The starting design is a 90-residue minibinder set against a DUF371 domain-containing protein from an unclassified Cenarchaeum. All structures and binding effects described here are computed predictions, not measurements.

Target: MPARCIISFSGHKNVRATHKTTIEITTDESLSVRGDCIVGVSSAMGCLGLPHKIRDALQNDSSMAHILFNVQGNVFAVRGRGSSRLTLMDSHDIVLRKSDFACPRTLIIGCSAASIDMPRRMVQSLREGADGIMEMTVYAQGEMDI

Starting design: MTYKEKIIALLGQLERHGMRGNKEAIERTKRQLGYYIRKGLRNKDAHYISLDALYELVAQAVEEGDVDEDILSYIASLLPESDEAFAAAV

The two are predicted to dock like this:
Amino acid sequence: MPARCIISFSGHKNVRATHKTTIEITTDESLSVRGDCIVGVSSAMGCLGLPHKIRDALQNDSSMAHILFNVQGNVFAVRGRGSSRLTLMDSHDIVLRKSDFACPRTLIIGCSAASIDMPRRMVQSLREGADGIMEMTVYAQGEMDI
Amino acid sequence: MTYKEKIIALLGQLERHGMRGNKEAIERTKRQLGYYIRKGLRNKDAHYISLDALYELVAQAVEEGDVDEDILSYIASLLPESDEAFAAAV
């Protein structure tokens, strides 16, 4: 059975969502306009807080991840891959990357989309302070073939 | 944690601090990064990527506020895979 996790976060008036290669949610409560990849603050956890089932599934080169952001019923889907290089040790941040850069803040790599691709209606809701969730489902390679 | 793993973690922290404009944390992280790079890439291994070139790439990403993941991935790909490979550069 695929591993599943839901992470809550808050919007912020400075959410821009204009970064071409990443999406970030963070446990930080503040956000300046410099953080153009950050779509959520006051996240329930960073990478370090992820459940063991999720960590085990993501730390595998064959794994695939499906991410669904949901803000007031508006949804935005992102696909990516896990990797054995992921440590998931950062206590503050969760970063989805189009690249293969796997640092402790990195959740998944090779993503299908970045913050610039988030629907502008969703970004506007986040700028107005709406709460959101990030739902993640992680599949082993065999699970996707079923 | 290997020297490669420490350097990659510091690159991630530099990315985080740059997006937040934390000048003191940026400077501290750059200093730590320089220490581990010099310790791991001393002597002749630096001919693949000079210490100045590495700092220039990282500093540009941080100062522009638009961290270029291709630069981070490229830097990571140049690092020796093990601490023994770092030491063998002596």

Helix 1 makes most of the contacts. Its I8, A9 and L11 lie against the target's F101–P104 loop, and the G12 backbone hydrogen-bonds to target R105. E15 pairs with target R97 and R105, R16 and R20 meet an acidic patch (target E24, D28 and D93), and M19 rests on target C37. From helix 4, E69 engages target T21, T22, R97 and S99, while L72 sits against target F101.

Mutations always refer to the binder, and each design is built on and compared with the best so far, the incumbent.

## Design 1

E15R/E69D/A76P brings a large predicted loss of affinity. R15 trades salt bridges with target R97 and R105 for one with target E24, and puts a positive charge beside R105. D69 keeps none of the glutamate's contacts, and proline may disturb helix 4. Any of these could contribute.

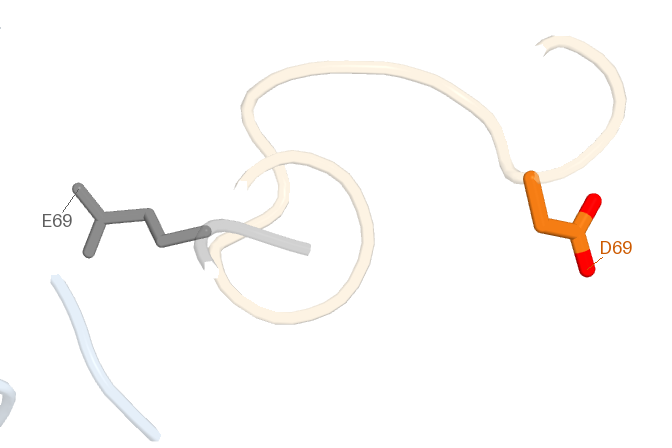
E69D with the old binder laid onto the new pose, old side chain gray and new orange; target residues, blue in these close-ups, are too distant to be drawn. These views use one predicted model apiece and draw its polar contacts as dashes; the text counts only contacts that most of the models share.

## Design 2

The predicted effect of V62A/D66S/S73T is favorable. Where loop residue D66 had no stable contact, serine hydrogen-bonds to target D36 and lies against target H19, plausibly because a neutral hydroxyl suits an acidic neighbor. T73 exchanges a hydrogen bond to target D100 for packing on F101, while A62 gives up only a glancing contact with target R34. The credit cannot be divided, and all three carry forward.

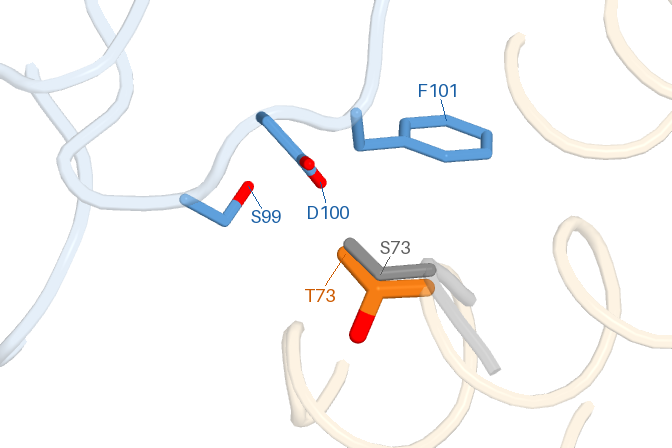
S73T beside target S99, D100 and F101.

## Design 3

In the modelled complex, G40A/E64K binds more favorably than the incumbent. A40 makes no lasting target contact, and K64, like the glutamate, only grazes target R34. Backbone hydrogen bonds to R34 shift from binder E63 to G18, A61 and A62. The benefit may be indirect, perhaps through alanine steadying helix 2. Both mutations join the incumbent.

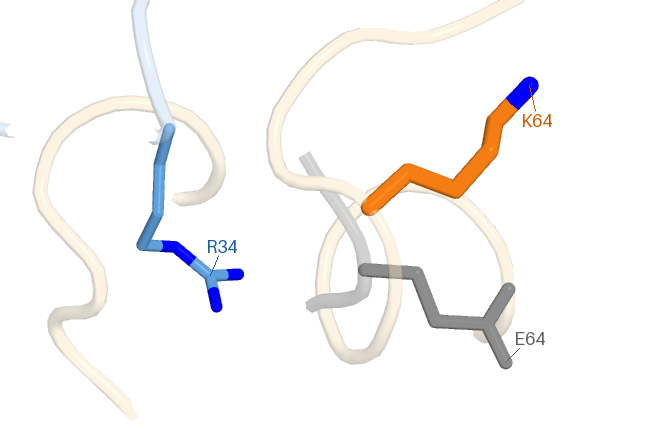
E64K near target R34.

## Design 4

M19E/L72Q sends predicted binding sharply downward. M19 lay against target G35, C37 and I38; glutamate keeps C37 and pairs with target R105, but sits near the like charge of target E24. Polar Q72 loses leucine's packing on target F101, and the backbone bonds from G18, A61 and A62 to target R34 disappear.

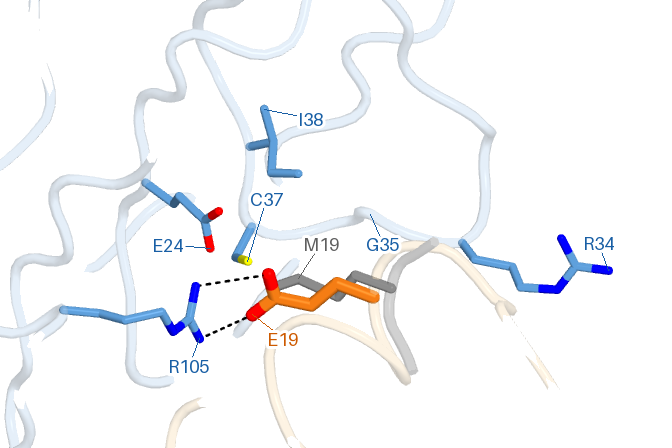
M19E among target E24, C37, I38 and R105.

## Design 5

Against the incumbent, G65Y/E69L is predicted to be much weaker. Loop residue Y65 reaches target F101, but the pose shifts and L69 has no persistent contact. Leucine cannot replace glutamate's hydrogen bonds to target T21 and S99 or its salt bridge to R97, a likely cost.

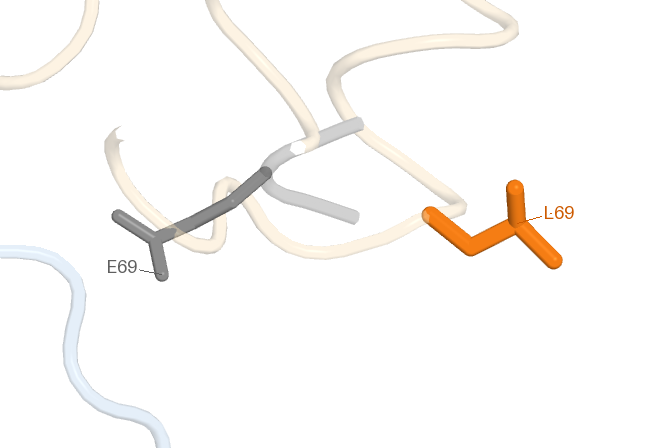
E69L with the old binder laid onto the new pose and no target residue near enough to draw.

## Design 6

For M19E/E69D, the prediction is essentially unchanged affinity, and the incumbent stays. E19 again pairs with target R105. This time D69 holds the salt bridge to target R97 and a hydrogen bond to S99, so the shorter acid can serve. With M19E tolerated here, suspicion for design 4 falls on L72Q, though neither is tested alone.

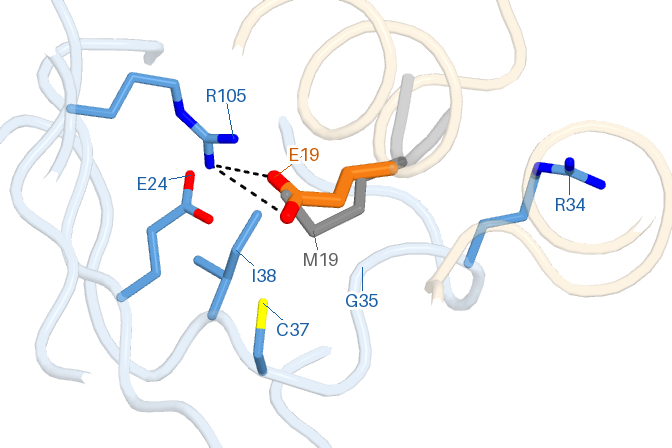
M19E with target E24, G35, C37 and R105.

## Design 7

The computed effect of M19F/E63R/L72V is strongly detrimental. F19 contacts target H19, G35 and C37 but no longer I38, R63 loses a slight touch on target R34, and the shorter V72 comes away from target F101. The pose shifts and sheds backbone bonds to R34. Lost packing at position 72 is again a plausible contributor.

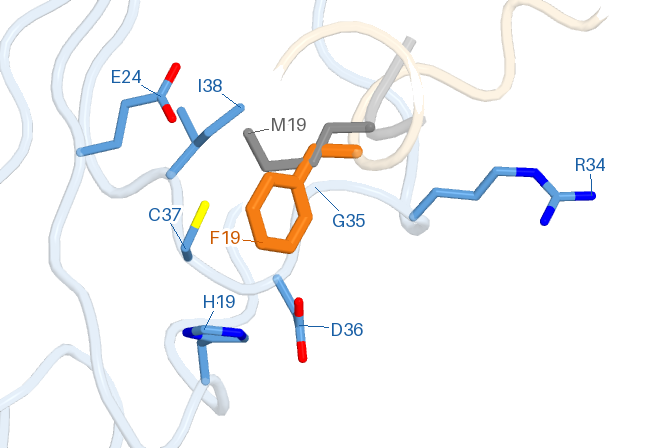
M19F beside target H19, G35, C37 and I38.

## Design 8

E24K/S66E is modelled as binding less favorably than the incumbent. Binder position 24, in helix 2, has no stable target contact either way. E66 loses serine's hydrogen bond to target D36, consistent with an acid being unwelcome beside another acid, and binder M19 slips off target S32 and I38.

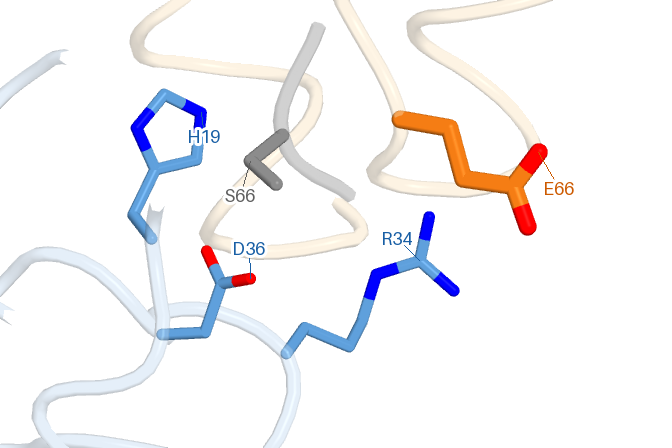
S66E near target H19, R34 and D36.

## Design 9

With A62M/K64W/V67D, predicted binding falls steeply. M62 loses the backbone bond to target R34, D67 loses the one to target H19, and W64 merely brushes target D36. Binder M19 also leaves target S32, G35 and I38. Changing the end of helix 3 and the following loop seems to unseat this edge of the interface.

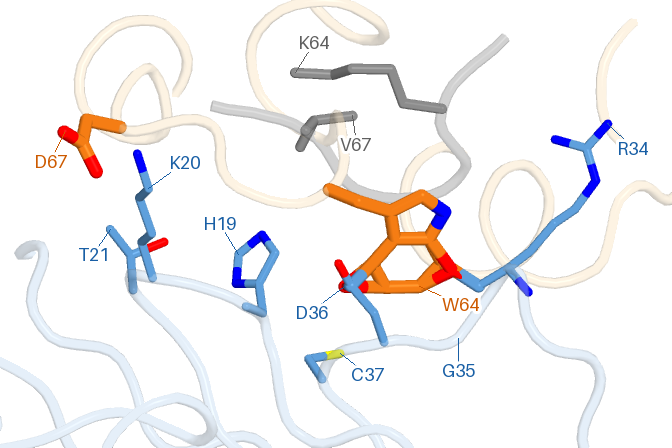
K64W and V67D near target H19, R34 and D36, with the old binder laid onto the new pose.

## Design 10

R20E/G21E comes out weaker than the incumbent in the prediction. R20 formed salt bridges with target E24, D28 and D93 and a hydrogen bond to T26; glutamate loses these and faces D28 with a like charge. E21 gains a salt bridge to target R34, apparently too little to compensate.

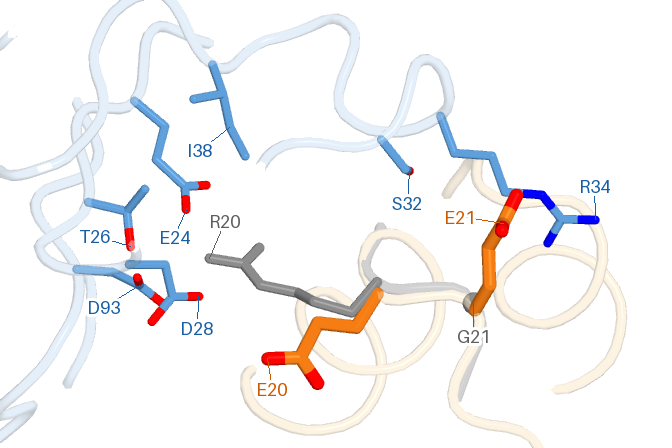
R20E and G21E with target E24, D28, R34 and D93.

## Design 11

G12L/R16T gives a large predicted drop in affinity. No reliable pose emerges, so only the old contacts offer clues. G12 brought the backbone up to target R105, probably leaving little room for leucine, and threonine lacks the charge and reach that let R16 bridge target D28 and D93.

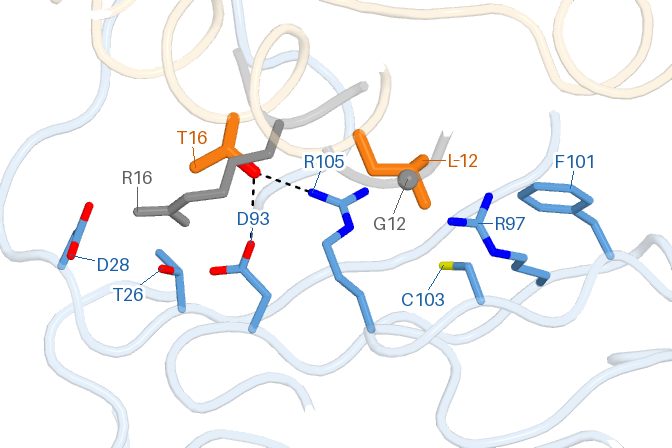
R16T and G12L near target D28, D93, C103 and R105.

## Design 12

The modelled effect of K64F/E69D/L72F is detrimental. D69 retains target R97 and S99, F72 still lies against target F101, and F64 loses only a marginal contact. Elsewhere, binder G18 and A61 release target R34, and M19 leaves target I38. The contacts do not single out a responsible mutation.

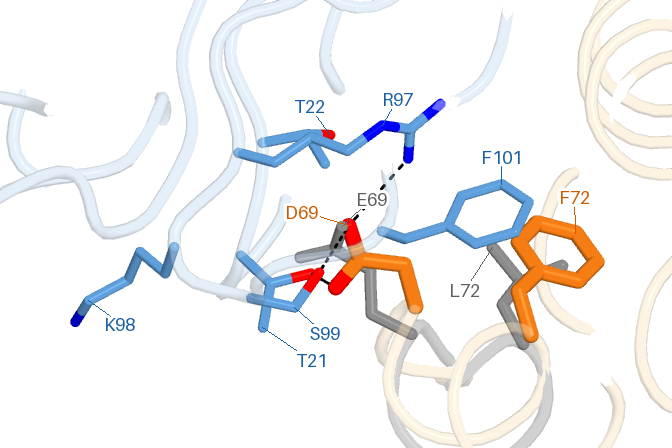
E69D and L72F with target T21, R97, S99 and F101.

## Design 13

R16E/E63D is predicted to bind far less favorably than the incumbent, and its placement is uncertain. E63 hardly touched the target, whereas R16 paired with target D28 and D93 and packed against H92 and R105. Reversing that charge is the likelier cause.

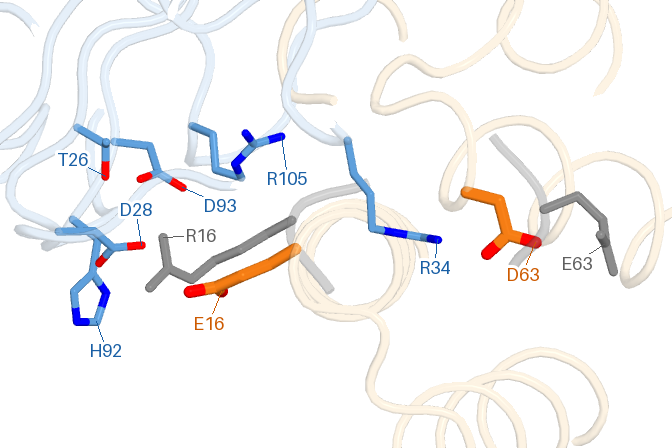
R16E and E63D near target D28, R34 and D93, with the variant laid onto the earlier pose.

## Design 14

Computed binding moves far downward with G12V/A61R, leaving no trustworthy pose. Both original residues bonded through their backbones, G12 to target R105 and A61 to target R34. Added bulk could obstruct either close approach.

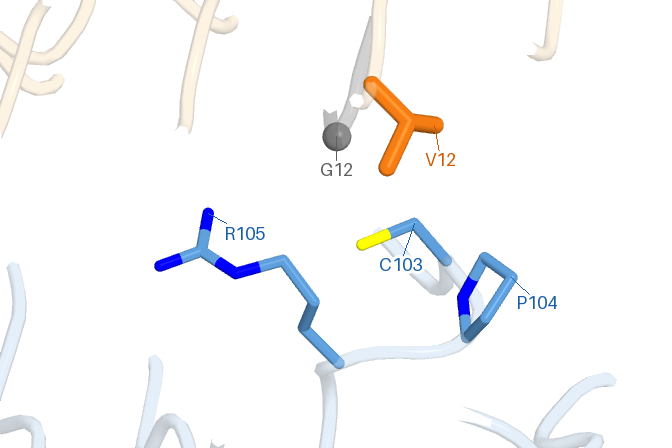
G12V beside target C103, P104 and R105.

## Design 15

Relative to the incumbent, M19I/E63D/E69L is predicted to be much weaker. I19 keeps only target C37, D63 has no lasting contact, and L69 touches target S99 without any of glutamate's polar bonds. Binder L11 and G12 also lose target F101 and R105, suggesting that helix 1 loosens too.

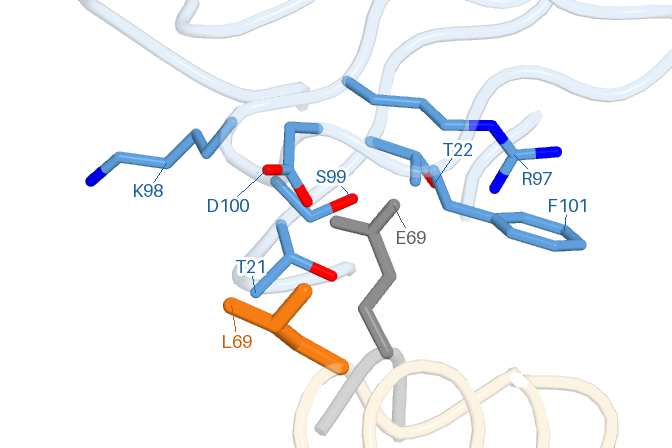
E69L with target T21, R97 and S99.

## Design 16

The prediction for G12F/L72V is a large loss of affinity, with no dependable pose. Phenylalanine probably crowds the spot where glycine met target R105, and valine may fall short of target F101, as in design 7.

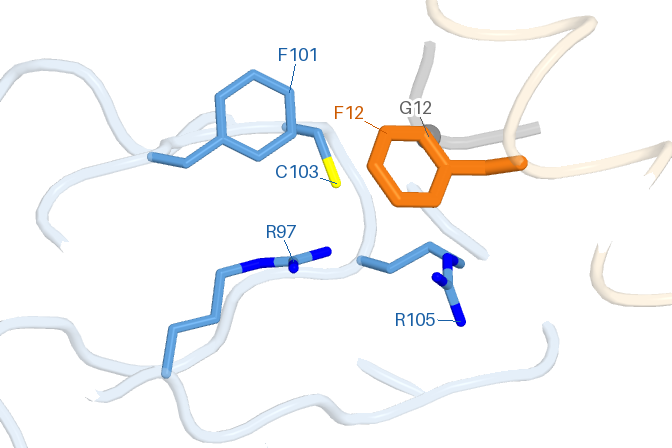
G12F near target R97, F101, C103 and R105.

## Design 17

The predicted effect of E15D/E63Y is about neutral, and neither mutation is kept. D15 holds the salt bridge to target R105 but loses R97, while Y63 skims target R34 as glutamate did. One salt bridge from position 15 appears sufficient here.

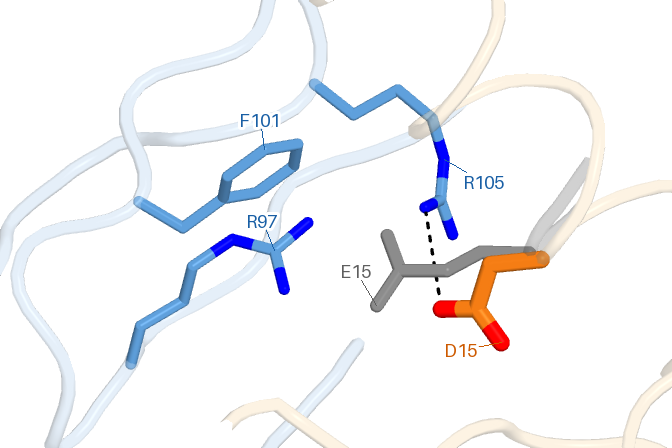
E15D with target R97, F101 and R105.

## Design 18

In the model, L11F/R16E/T73L binds far less favorably than the incumbent and finds no convincing pose. L11 and T73 both packed against target F101, where larger side chains may not fit. R16E again sets an acid where target D28 and D93 had a positive partner, which could suffice to explain the result.

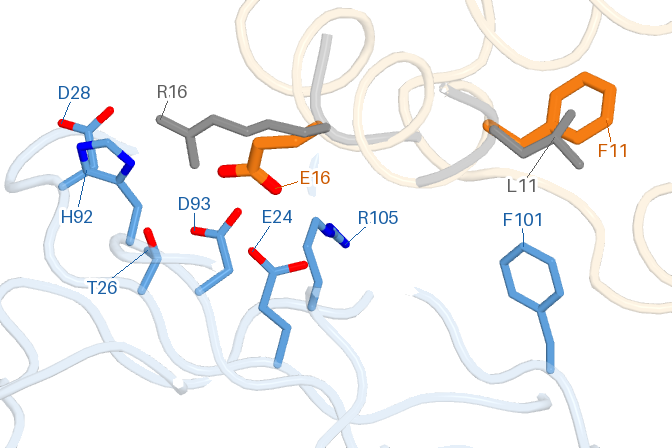
R16E and L11F near target D28, D93, F101 and R105.

## Design 19

G12W/L72M takes predicted binding steeply downward, and the pose is unresolved. Methionine could in principle preserve leucine's nonpolar contact with target F101, but tryptophan is hard to accommodate where glycine approached target R105. Every replacement of G12 tried accompanies this kind of result, though always alongside another mutation.

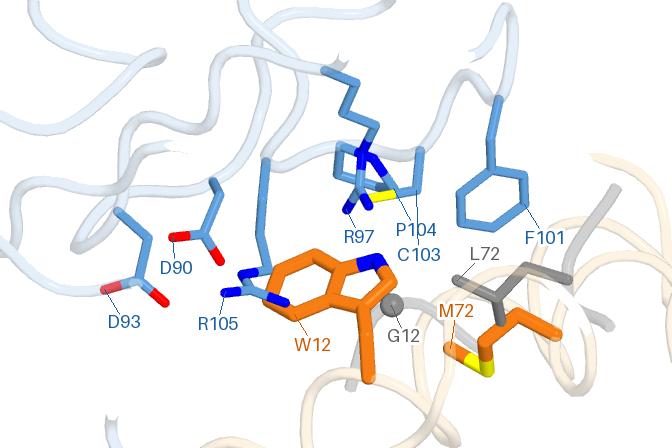
G12W and L72M near target F101, C103, P104 and R105.

## The resulting design

The best overall is design 3, which carries G40A/V62A/E64K/D66S/S73T. It is predicted to bind far better than the start, with a confidently modelled interface.

Final design: MTYKEKIIALLGQLERHGMRGNKEAIERTKRQLGYYIRKALRNKDAHYISLDALYELVAQAAEKGSVDEDILTYIASLLPESDEAFAAAV

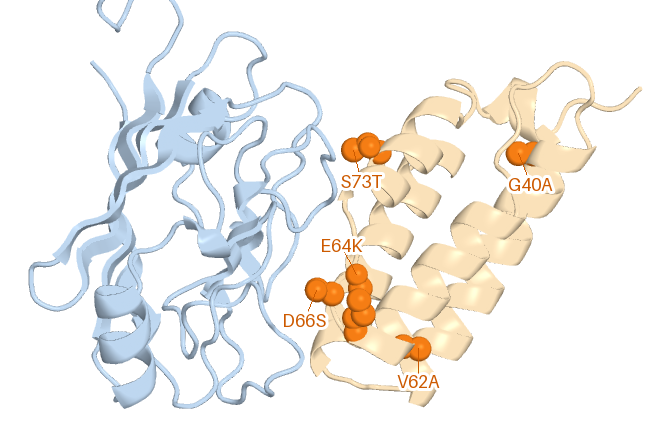
The final complex, target pale blue and binder pale orange, with side chains that differ from the start as orange spheres.

## What the target wants

Since mutations were always combined, preferences at single positions are inferences. On helix 1, the predictions favor glycine at 12 against target R105, an acid at 15 to pair with R105, and arginines at 16 and 20 for the target's E24/D28/D93 patch. Methionine at 19 covers target G35, C37 and I38, though glutamate can be tolerated.

Target F101 is the nonpolar center, served by binder I8, L11, L72 and T73. Position 69 favors an acid for target R97 and S99, with glutamate holding more consistently than aspartate. Serine at 66 suits target D36, and alanines at 61 and 62 go with backbone bonds to target R34.

The predictions argue against bulk at 12, a positive charge at 15, acids at 16, 20 or 66, leucine at 69, and shorter or polar replacements for L72.